A binder at this site had to suit two kinds of chemistry at once. The target, a DUF1161 domain-containing protein from Pseudomonadota, presented helices bearing nonpolar side chains, which gain from being shielded from water, beside charged groups, which are costly to bury without a partner. Every structure and binding effect described here was computed, and none was measured.

The target sequence, possibly one domain of the protein, was: MTSILMALLIGSAGPAFAQDQLRETALQMQAGQQFAEKLIQNALPIGKTGDFQLALKEGKNWECLVRIKNGAGYGTTVTADAESPERACVKAVLALNKEKAL

The starting antibody Fv was: VH: QVQLVQSGAEVKKPGASVKVSCRASGYTEKLQFDSWVRQAPGQGLEWMGWILPIFSFGDYSQKLQGRVTMTTDTSTNTVYMELRTLQSDDTAVYYCARYDFDLNPEDPDEGMFVWGQGTTVTVSS VL: DVVMTQSPLSLPVTLGQPASISCRSSQSLNDKNGDNFVNWFQQGPGQSPRRLIYKADKKTSGVPDRFSGSGSGTDFTLKISRVEAEDVGVYYCMQKSDDKETFGGGTKVEIK

Structure prediction before any mutation:
């Protein structure tokens, strides 16, 4: 019984552990999306819009892409990586703003 | 113009905690970062950390990690810095500083960088 | 970690004469656009700091024309063309090239 031998060899890595990791990642993604939406809304002047994309990359690195809408298309796009979605998006927003503020 | 008003001077014993407040007056529609910087007597400026007030979200200098917490009260436009387990070498003037930015690439804005009046914290036996 | 080294530590100056303050970073601060995010602050006696210069060479609104900043990469300079009595104090450079802030050790300007 090949399946029984594989179960004995990997007994600590059952479906419950995988589901816990997926749930934690989904909660991080949801919180990160709410954070990023509010961050970008507060970083844009009235009449400007932008959006973002979050991805979990290999090694628990989060990537945040931020871009600003120019008319019907998009202009400046920046990506940044960090250990959390929130930090990745803050880094991306800071990178976009360096030319103006500091 | 934004002004930053900090809480008053504090005298503490070693092992205690201190919580300094920084209230912003004046209005801006830009995203703001608050930095905390301290200055021991006769010494230079030392960065402690920053916070995004609207999120209560920030990061701290590695030296102070674990002893410092920064929080916000957005209803009063106030940022707090709490330093725990005080030692005598934590005696300093503590400053909040605020800078702003926006993402509009067509707006050549120098930005704002303002400092609070400072809060003297004295840690003595 | 970026280290900012200022010189001199103390700068006695005769009233009306020029002053020059140097700041050197441990690594290049040029960003991808050739910009250098170096601030200069002035702290008068018993006062909070105020920003004089941003982006290495841009003067903050309301700062007198006798102040100027220059430099790129690792070497940055603040100049005062003619020192006045109110210029007494400590001057700090600061870099903000990552999400950290790093100050130089300060330069005390005083009238001799």
């Amino acid at each position: 019984m090949t399946s029984i031998l594989m179960a004995l060899l990997i007994g600590s890595a059952g479906p419950a552990f995988a589901q816990d990791q997926l749930r934690e990642t989904a909660l991080q993604m949801q919180a990160g999306q709410q954070f990023a939406e509010k961050l970008i809304q507060n970083a844009l002047p009235i009449g400007k819009t932008g959006d973002f994309q979050l991805a979990l990359k290999e090694g628990k690195n989060w990537e945040c892409l931020v871009r600003i809408k120019n008319g019907a298309g998009y202009g400046t796009t920046v990506t940044a990586d960090a250990e959390s979605p929130e930090r990745a998006c803050v880094k991306a927003v800071l990178a976009l703003n360096k030319e103006k503020a500091l | 113009q934004v002004q930053l008003v900090q809480s008053g001077a504090e005298v503490k014993k070693p092992g205690a905690s201190v919580k300094v407040s920084c209230r912003a007056s004046g209005y801006t529609e830009k995203l703001q970062f608050d930095s905390w910087v301290r200055q021991a007597p006769g010494q230079g400026l030392e960065w402690m950390g920053w916070i995004l007030p609207i999120f209560s979200f920030g990061d701290y200098s590695q030296k102070l990690q674990g002893r410092v917490t920064m929080t916000t009260d957005t209803s009063t436009n106030t940022v707090y810095m709490e330093l725990r387990t005080l030692q005598s070498d934590d005696t300093a003037v503590y400053y909040c500083a605020r800078y702003d930015f926006d993402l509009n690439p067509e707006d050549p804005d120098e930005g704002m960088f303002v400092w609070g009046q400072g809060t003297t914290v004295t840690v003595s036996s | 970690d970026v280290v900012m080294t200022q010189s001199p530590l103390s700068l006695p100056v005769t009233l009306g004469q020029p002053a020059s303050i140097s700041c050197r970073s441990s690594q290049s601060l040029n960003d991808k656009n050739g910009d250098n995010f170096v601030n200069w602050f002035q702290q008068g006696p018993g006062q909070s700091p105020r920003r004089l210069i941003y982006k290495a060479d841009k003067k903050t609104s309301g700062v007198p024309d006798r102040f100027s900043g220059s430099g790129s990469g690792t070497d940055f300079t603040l100049k005062i063309s003619r020192v006045e009595a109110e210029d007494v104090g400590v001057y700090y450079c600061m870099q903000k090239s990552d999400d950290k802030e790093t100050f130089g050790g300060g330069t005390k300007v005083e009238i001799k």

Numbering is sequential along each chain. Antibody residues are marked VH or VL, and unmarked residues belong to the target. In the starting model, which served as the first lead, VH CDR-H2 lay against Phe35, Lys38, Leu39 and Arg87, CDR-H3 covered Val93, Leu94 and Asn97, and VL reached the C-terminal end from Lys98 onward.

The first variant, VH Phe57 to Leu with VL Asn39 to Arg, was disfavored by the calculation. The CDR-H2 ring had rested against Phe35, Glu86, Arg87 and Val90, whereas VL Asn39 had no stable partner. The variant could not be placed reliably, so lost aromatic surface was only one possible cause.

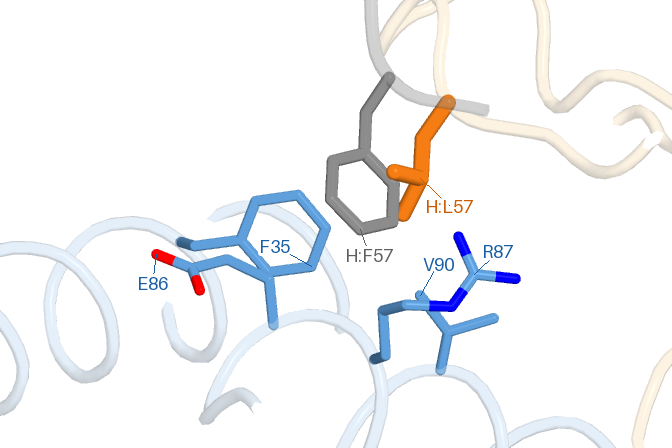
VH Phe57 to Leu, with the old side chain gray, the new one orange and target Phe35, Glu86, Arg87 and Val90 blue. These views use one predicted model apiece and draw its polar contacts as dashes; the discussion ignores those that don't recur across predictions.

VH Ile54 to Thr with VH Asp107 to Glu was predicted to be neutral. The smaller threonine only grazed Lys38 and Asn42, where isoleucine had packed, and position 107 in CDR-H3 lost a backbone hydrogen bond to Lys100. Neither contact appeared essential, and the lead was unchanged.

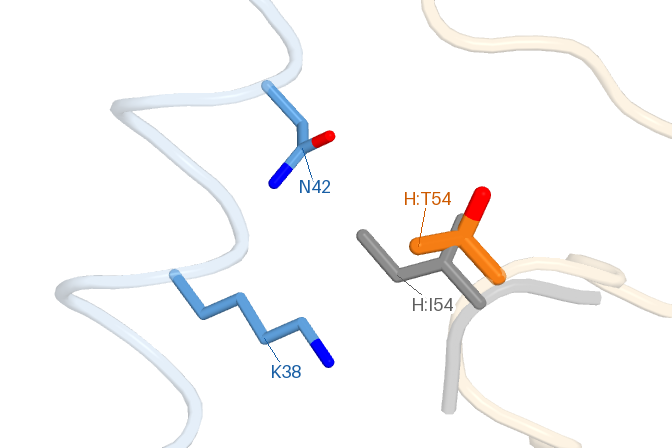
VH Ile54 to Thr near Lys38 and Asn42.

On its own, VH Gly58 to Asp was predicted to be deleterious. The glycine had made a backbone hydrogen bond to Arg87, and the variant's binding geometry was uncertain. Although an acid might seem suited to a nearby arginine, this part of CDR-H2 may have needed glycine's small size or conformational freedom.

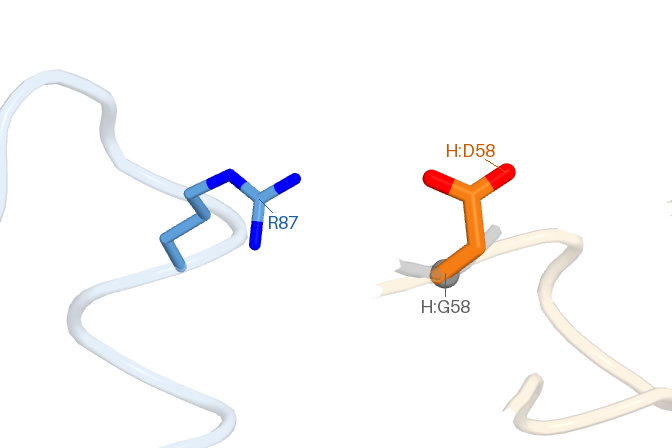
VH Gly58 to Asp near Arg87, with the variant laid onto the earlier pose.

Combining VH Leu52 to Lys, VH Tyr99 to Glu and VL Asp99 to Arg was expected to reduce affinity greatly. VH Leu52 had lightly touched Phe35, Leu39 and Val90, VH Tyr99 had packed against Leu102, and VL Asp99 had skirted Leu94. No dependable pose emerged. New charges beside nonpolar surface probably carried a desolvation cost, though no single replacement could be blamed.

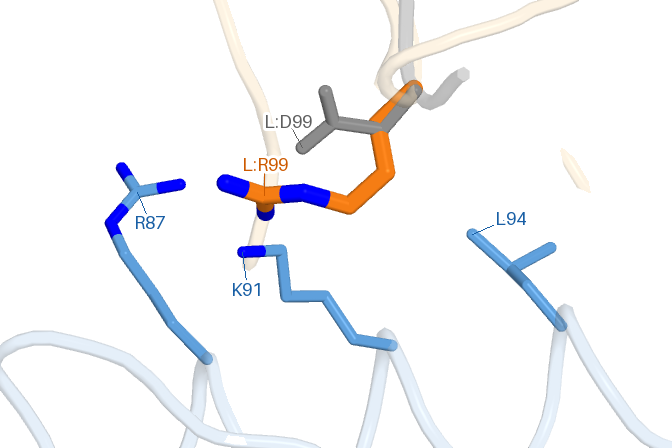
VL Asp99 to Arg near Arg87, Lys91 and Leu94, with the variant laid onto the earlier pose.

A variant carrying VH Phe55 to Val, VH Gly111 to Glu and VL Ser97 to Asn was predicted to bind more tightly. Valine still covered Phe35, Lys38 and Leu39, VL Asn97 kept the backbone hydrogen bond to Lys98, and VH Glu111 lost the glycine's faint contact with Ala101. Elsewhere, VH Trp50 met Leu94, VH Ile54 gained a backbone hydrogen bond to Lys38, and VL Asp99 formed a salt bridge with Lys98, while contacts from VH Glu106 to Lys48 and VL Lys55 to Leu102 disappeared. The benefit may have come from this resettling, and the variant became the current lead.

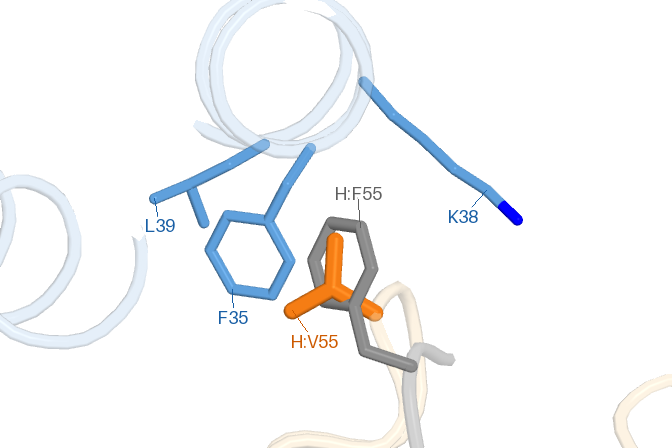
VH Phe55 to Val near Phe35, Lys38 and Leu39.

The calculation favored VH Ile54 to Ala together with VH Asp102 to Ile. Alanine remained against Asn42 without the bond to Lys38, and VH Ile102 exchanged a backbone hydrogen bond to Lys100 for a light touch on Asn97. Meanwhile, VH Leu31 in CDR-H1 gained packing and a main-chain hydrogen bond with Asn42, and VH Leu52 settled onto Val90. A smaller residue at VH 54 may have allowed a closer approach, although its effect was not isolated. Both replacements entered the current lead.

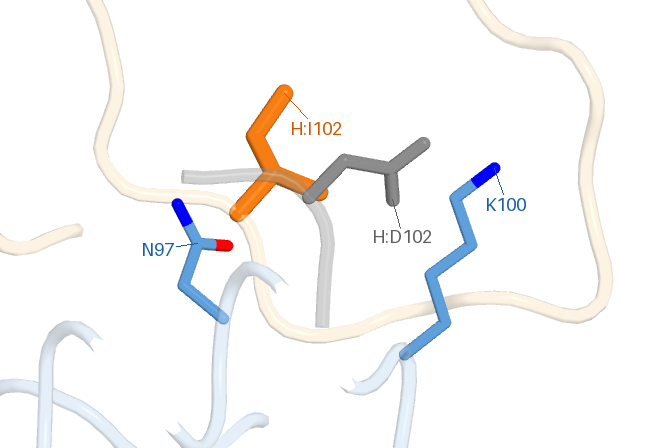
VH Asp102 to Ile near Asn97 and Lys100.

Together, VH Phe101 to Ile, VL Asn97 to Tyr and VL Asp99 to Thr were predicted to be severely damaging. The pose shifted, and of the CDR-H3 ring's partners, Ala43, Val93 and Leu94, isoleucine retained only Leu94. In CDR-L3, tyrosine added packing against Lys98, while threonine lay against Lys91 and Leu94 but could not supply the salt bridge to Lys98. Losing that charge pair plausibly contributed.

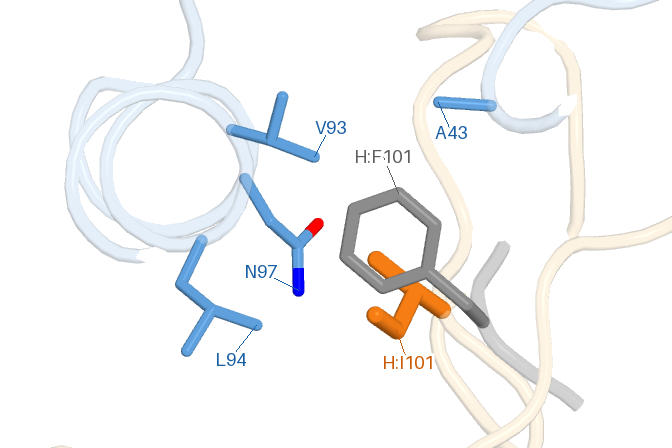
VH Phe101 to Ile near Ala43, Val93, Leu94 and Asn97.

VH Phe101 to Ile, now with VL Asp57 to Ser and VL Asn97 to Ile, was predicted to bind more weakly than the current lead. VH Ile101 reached Leu94 and Asn97, and VL 57 made no lasting contact in either form. VL Ile97 preserved the bond to Lys98, as a backbone interaction allows, so the contacts did not clearly identify the cause.

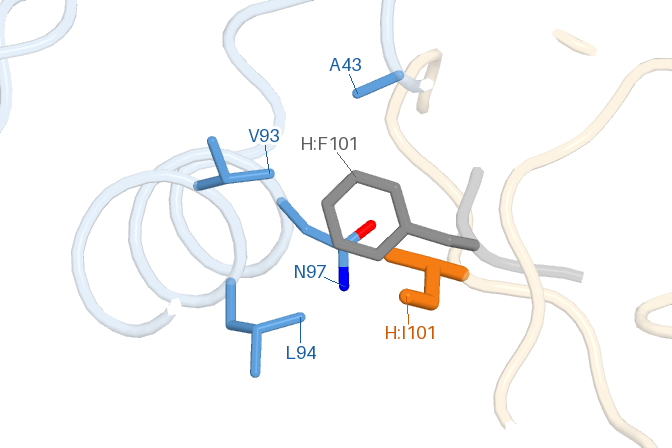
VH Phe101 to Ile beside Ala43, Val93, Leu94 and Asn97.

The combination of VH Phe33 to Ile, VH Phe101 to Leu and VL Lys32 to Ile was predicted to be tolerated, without displacing the lead. VH 33 drew back from Leu94, VH Leu101 lay against Leu94 and Asn97, and VL 32 lost its salt bridge with Glu99. New CDR-H3 contacts with Val93, Pro45 and Asn97 may have compensated.

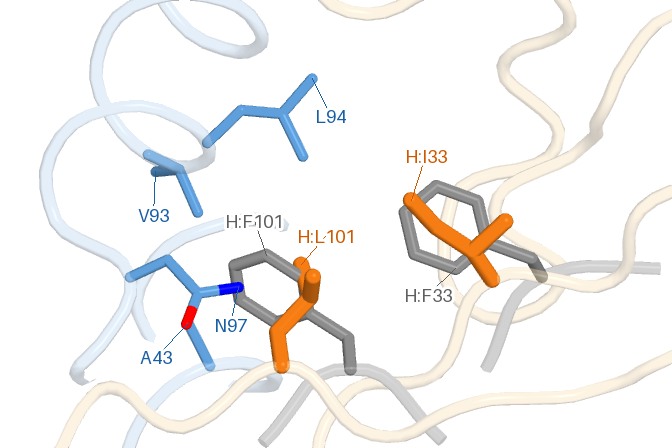
VH Phe101 to Leu and VH Phe33 to Ile near Ala43, Val93, Leu94 and Asn97.

No change in affinity was expected from VH Phe101 to Ile with VL Lys32 to Glu and VL Asp35 to Asn. Isoleucine again met Leu94 and Asn97. CDR-L1 lost salt bridges to Glu99 and Lys100, and even placed a like charge near Glu99, suggesting that these pairs added little, perhaps because water screened them. The result also made VH Ile101 an unlikely sole cause of the earlier setbacks.

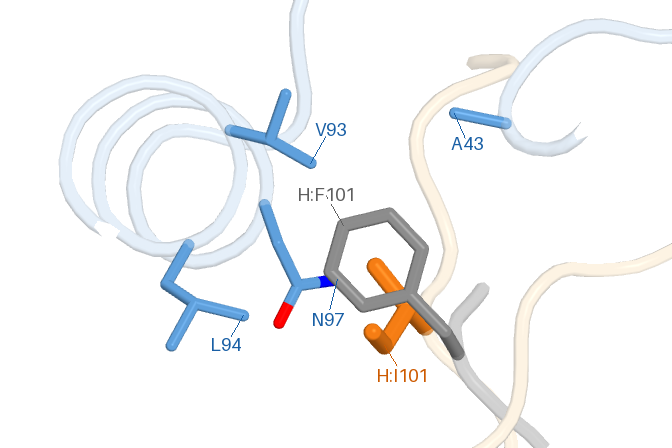
VH Phe101 to Ile, shown with Ala43, Val93, Leu94 and Asn97.

VH Phe33 to Tyr with VH Leu103 to Ile was disfavored by the calculation. Tyrosine stayed against Leu94, and VH 103, which had only brushed Asn97 and Leu102 in the lead, now engaged Ala43, Leu44, Ile68, Val93 and Leu96. VL Asn33 lost its hydrogen bond to the Lys98 backbone, but that had also happened in neutral variants. The contacts left the result unexplained, although a buried hydroxyl or a strained β-branched residue could have offset the added packing.

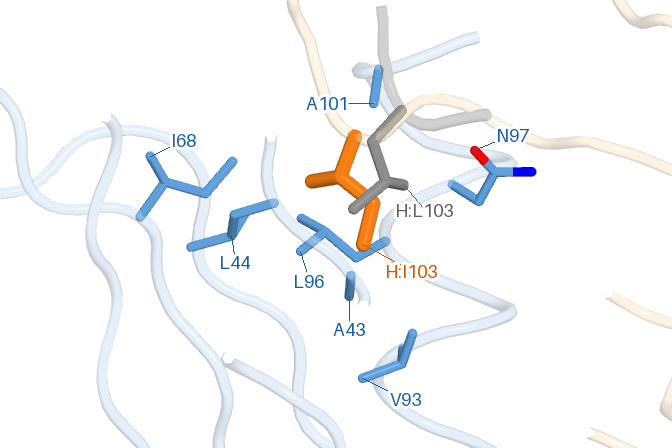
VH Leu103 to Ile near Ala43, Leu44, Ile68, Val93 and Leu96.

The single replacement VH Phe101 to Val was predicted to be neutral. Valine gave up Ala43 and Val93 but held Leu94, and neighboring VH Ile102 gained a backbone hydrogen bond to Asn97. A modest nonpolar side chain apparently sufficed, though the lead kept its phenylalanine.

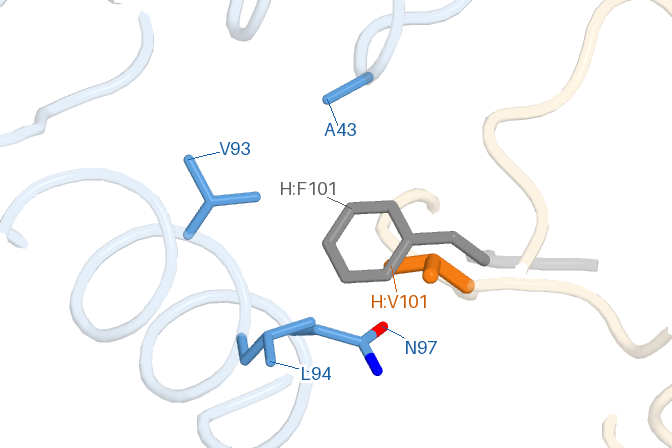
VH Phe101 to Val near Ala43, Val93, Leu94 and Asn97.

With VH Val55 to Glu, VL Phe37 to Gln and VL Asn97 to Trp, the Fv was predicted to bind much more weakly. Glutamate stayed on Phe35 and hydrogen-bonded to Asn42, but left Lys38 and Leu39. Around Lys98, glutamine barely replaced the ring's packing, tryptophan lost the backbone bond, and VL Asp99 lost its salt bridge. Weakening both regions at once probably explained the size of the penalty.

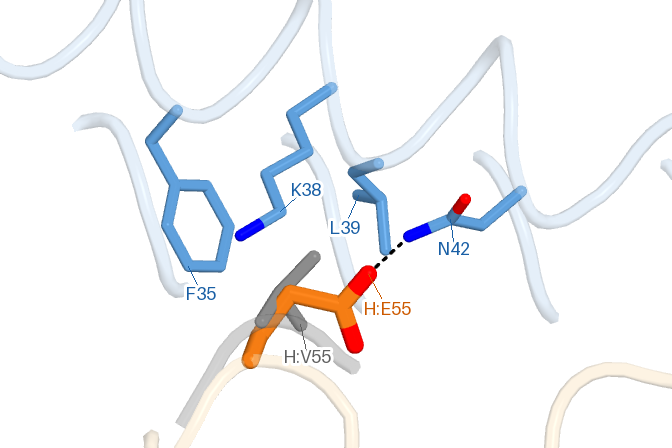
VH Val55 to Glu near Phe35, Lys38, Leu39 and Asn42.

VH Leu31 to Phe was predicted to be tolerated but offered no advantage. The ring added Leu39 to the existing contacts with Asn42 and Ala43, while the main-chain hydrogen bond with Asn42 disappeared. The two effects may have cancelled, and leucine was retained.

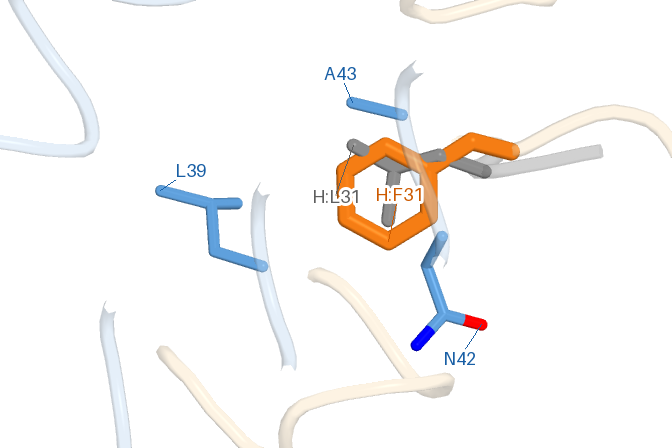
VH Leu31 to Phe near Leu39, Asn42 and Ala43.

The calculation disfavored VH Trp50 to Tyr, VH Leu103 to Tyr and VL Asp99 to Phe in combination. VH Tyr50 no longer reached Leu94, and VH Tyr103 made a backbone hydrogen bond to Asn97. VL Phe99 kept contact with Leu94 but could not pair with the charge of Lys98, again pointing to that salt bridge without proving its role.

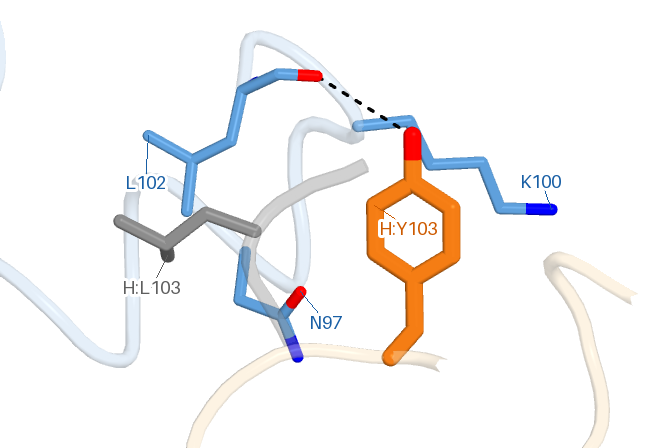
VH Leu103 to Tyr near Asn97, Lys100 and Leu102, with the old binder laid onto the new pose.

VH Pro105 to Val was expected to enhance affinity. Proline had packed against Leu102, whereas valine only skimmed Ala101 and Leu102. The new contacts arose in CDR-L1, where VL Asp31 met Lys98 and VL Asn33 hydrogen-bonded to the Lys100 backbone, although VL Lys32 lost packing against Glu99. Freeing CDR-H3 from the proline ring may have let the target's tail settle against VL. This variant became the current lead.

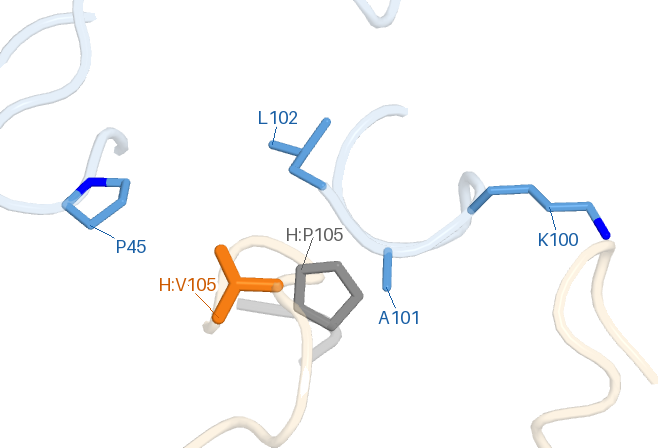
VH Pro105 to Val near Pro45, Lys100, Ala101 and Leu102.

VL Asn33 to Arg was predicted to be neutral and was not adopted. Asparagine had hydrogen-bonded to the backbone of Glu99 and Lys100. Arginine kept only the bond to Glu99 but lay along Lys98, Glu99 and Lys100, apparently an even exchange of polar contact for surface.

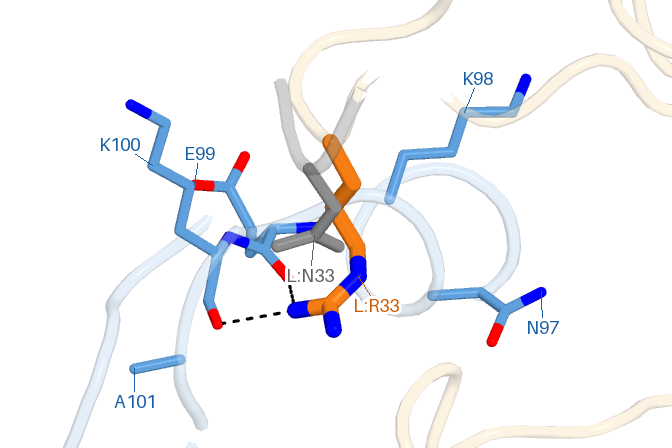
VL Asn33 to Arg near Lys98, Glu99 and Lys100.

The best design therefore carried VH Ile54 to Ala, Phe55 to Val, Asp102 to Ile, Pro105 to Val and Gly111 to Glu, with VL Ser97 to Asn. It was predicted to bind far more tightly than the starting Fv, through a confidently modelled interface.

Its sequence was: VH: QVQLVQSGAEVKKPGASVKVSCRASGYTEKLQFDSWVRQAPGQGLEWMGWILPAVSFGDYSQKLQGRVTMTTDTSTNTVYMELRTLQSDDTAVYYCARYDFILNVEDPDEEMFVWGQGTTVTVSS VL: DVVMTQSPLSLPVTLGQPASISCRSSQSLNDKNGDNFVNWFQQGPGQSPRRLIYKADKKTSGVPDRFSGSGSGTDFTLKISRVEAEDVGVYYCMQKNDDKETFGGGTKVEIK

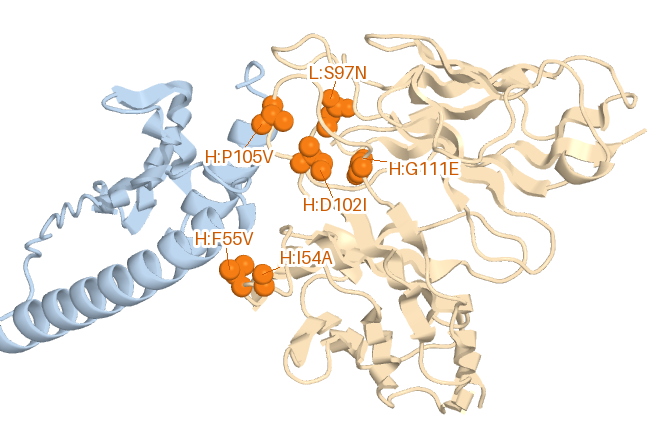
The final complex, with the target pale blue, the binder pale orange and side chains that differ from the start as orange spheres.

Overall, the predictions favored nonpolar cover for the helices and polar partners for the tail. In CDR-H2, this meant small Ala54 and Val55 beside Asn42, Phe35 and Leu39, with Leu52 on Val90, aromatic Phe57 spanning Phe35 to Val90, Gly58 left intact and Asp59 paired with Arg87. VH Trp50 and Phe33 covered Leu94, and VH Leu103 lay against Leu44 and Leu96. Nonpolar side chains of varied size served at VH 31 and 101, while valine was preferable to proline at VH 105. Lys98 was best accommodated by aromatic VL Phe37, compact polar VL Asn97 and acidic VL Asp99, whereas the CDR-L1 salt bridges seemed dispensable. On evidence mostly from combined replacements, the changes to avoid were new charges against the nonpolar patches, bulky or hydrophobic residues at VL 97, and loss of the carboxylate facing Lys98.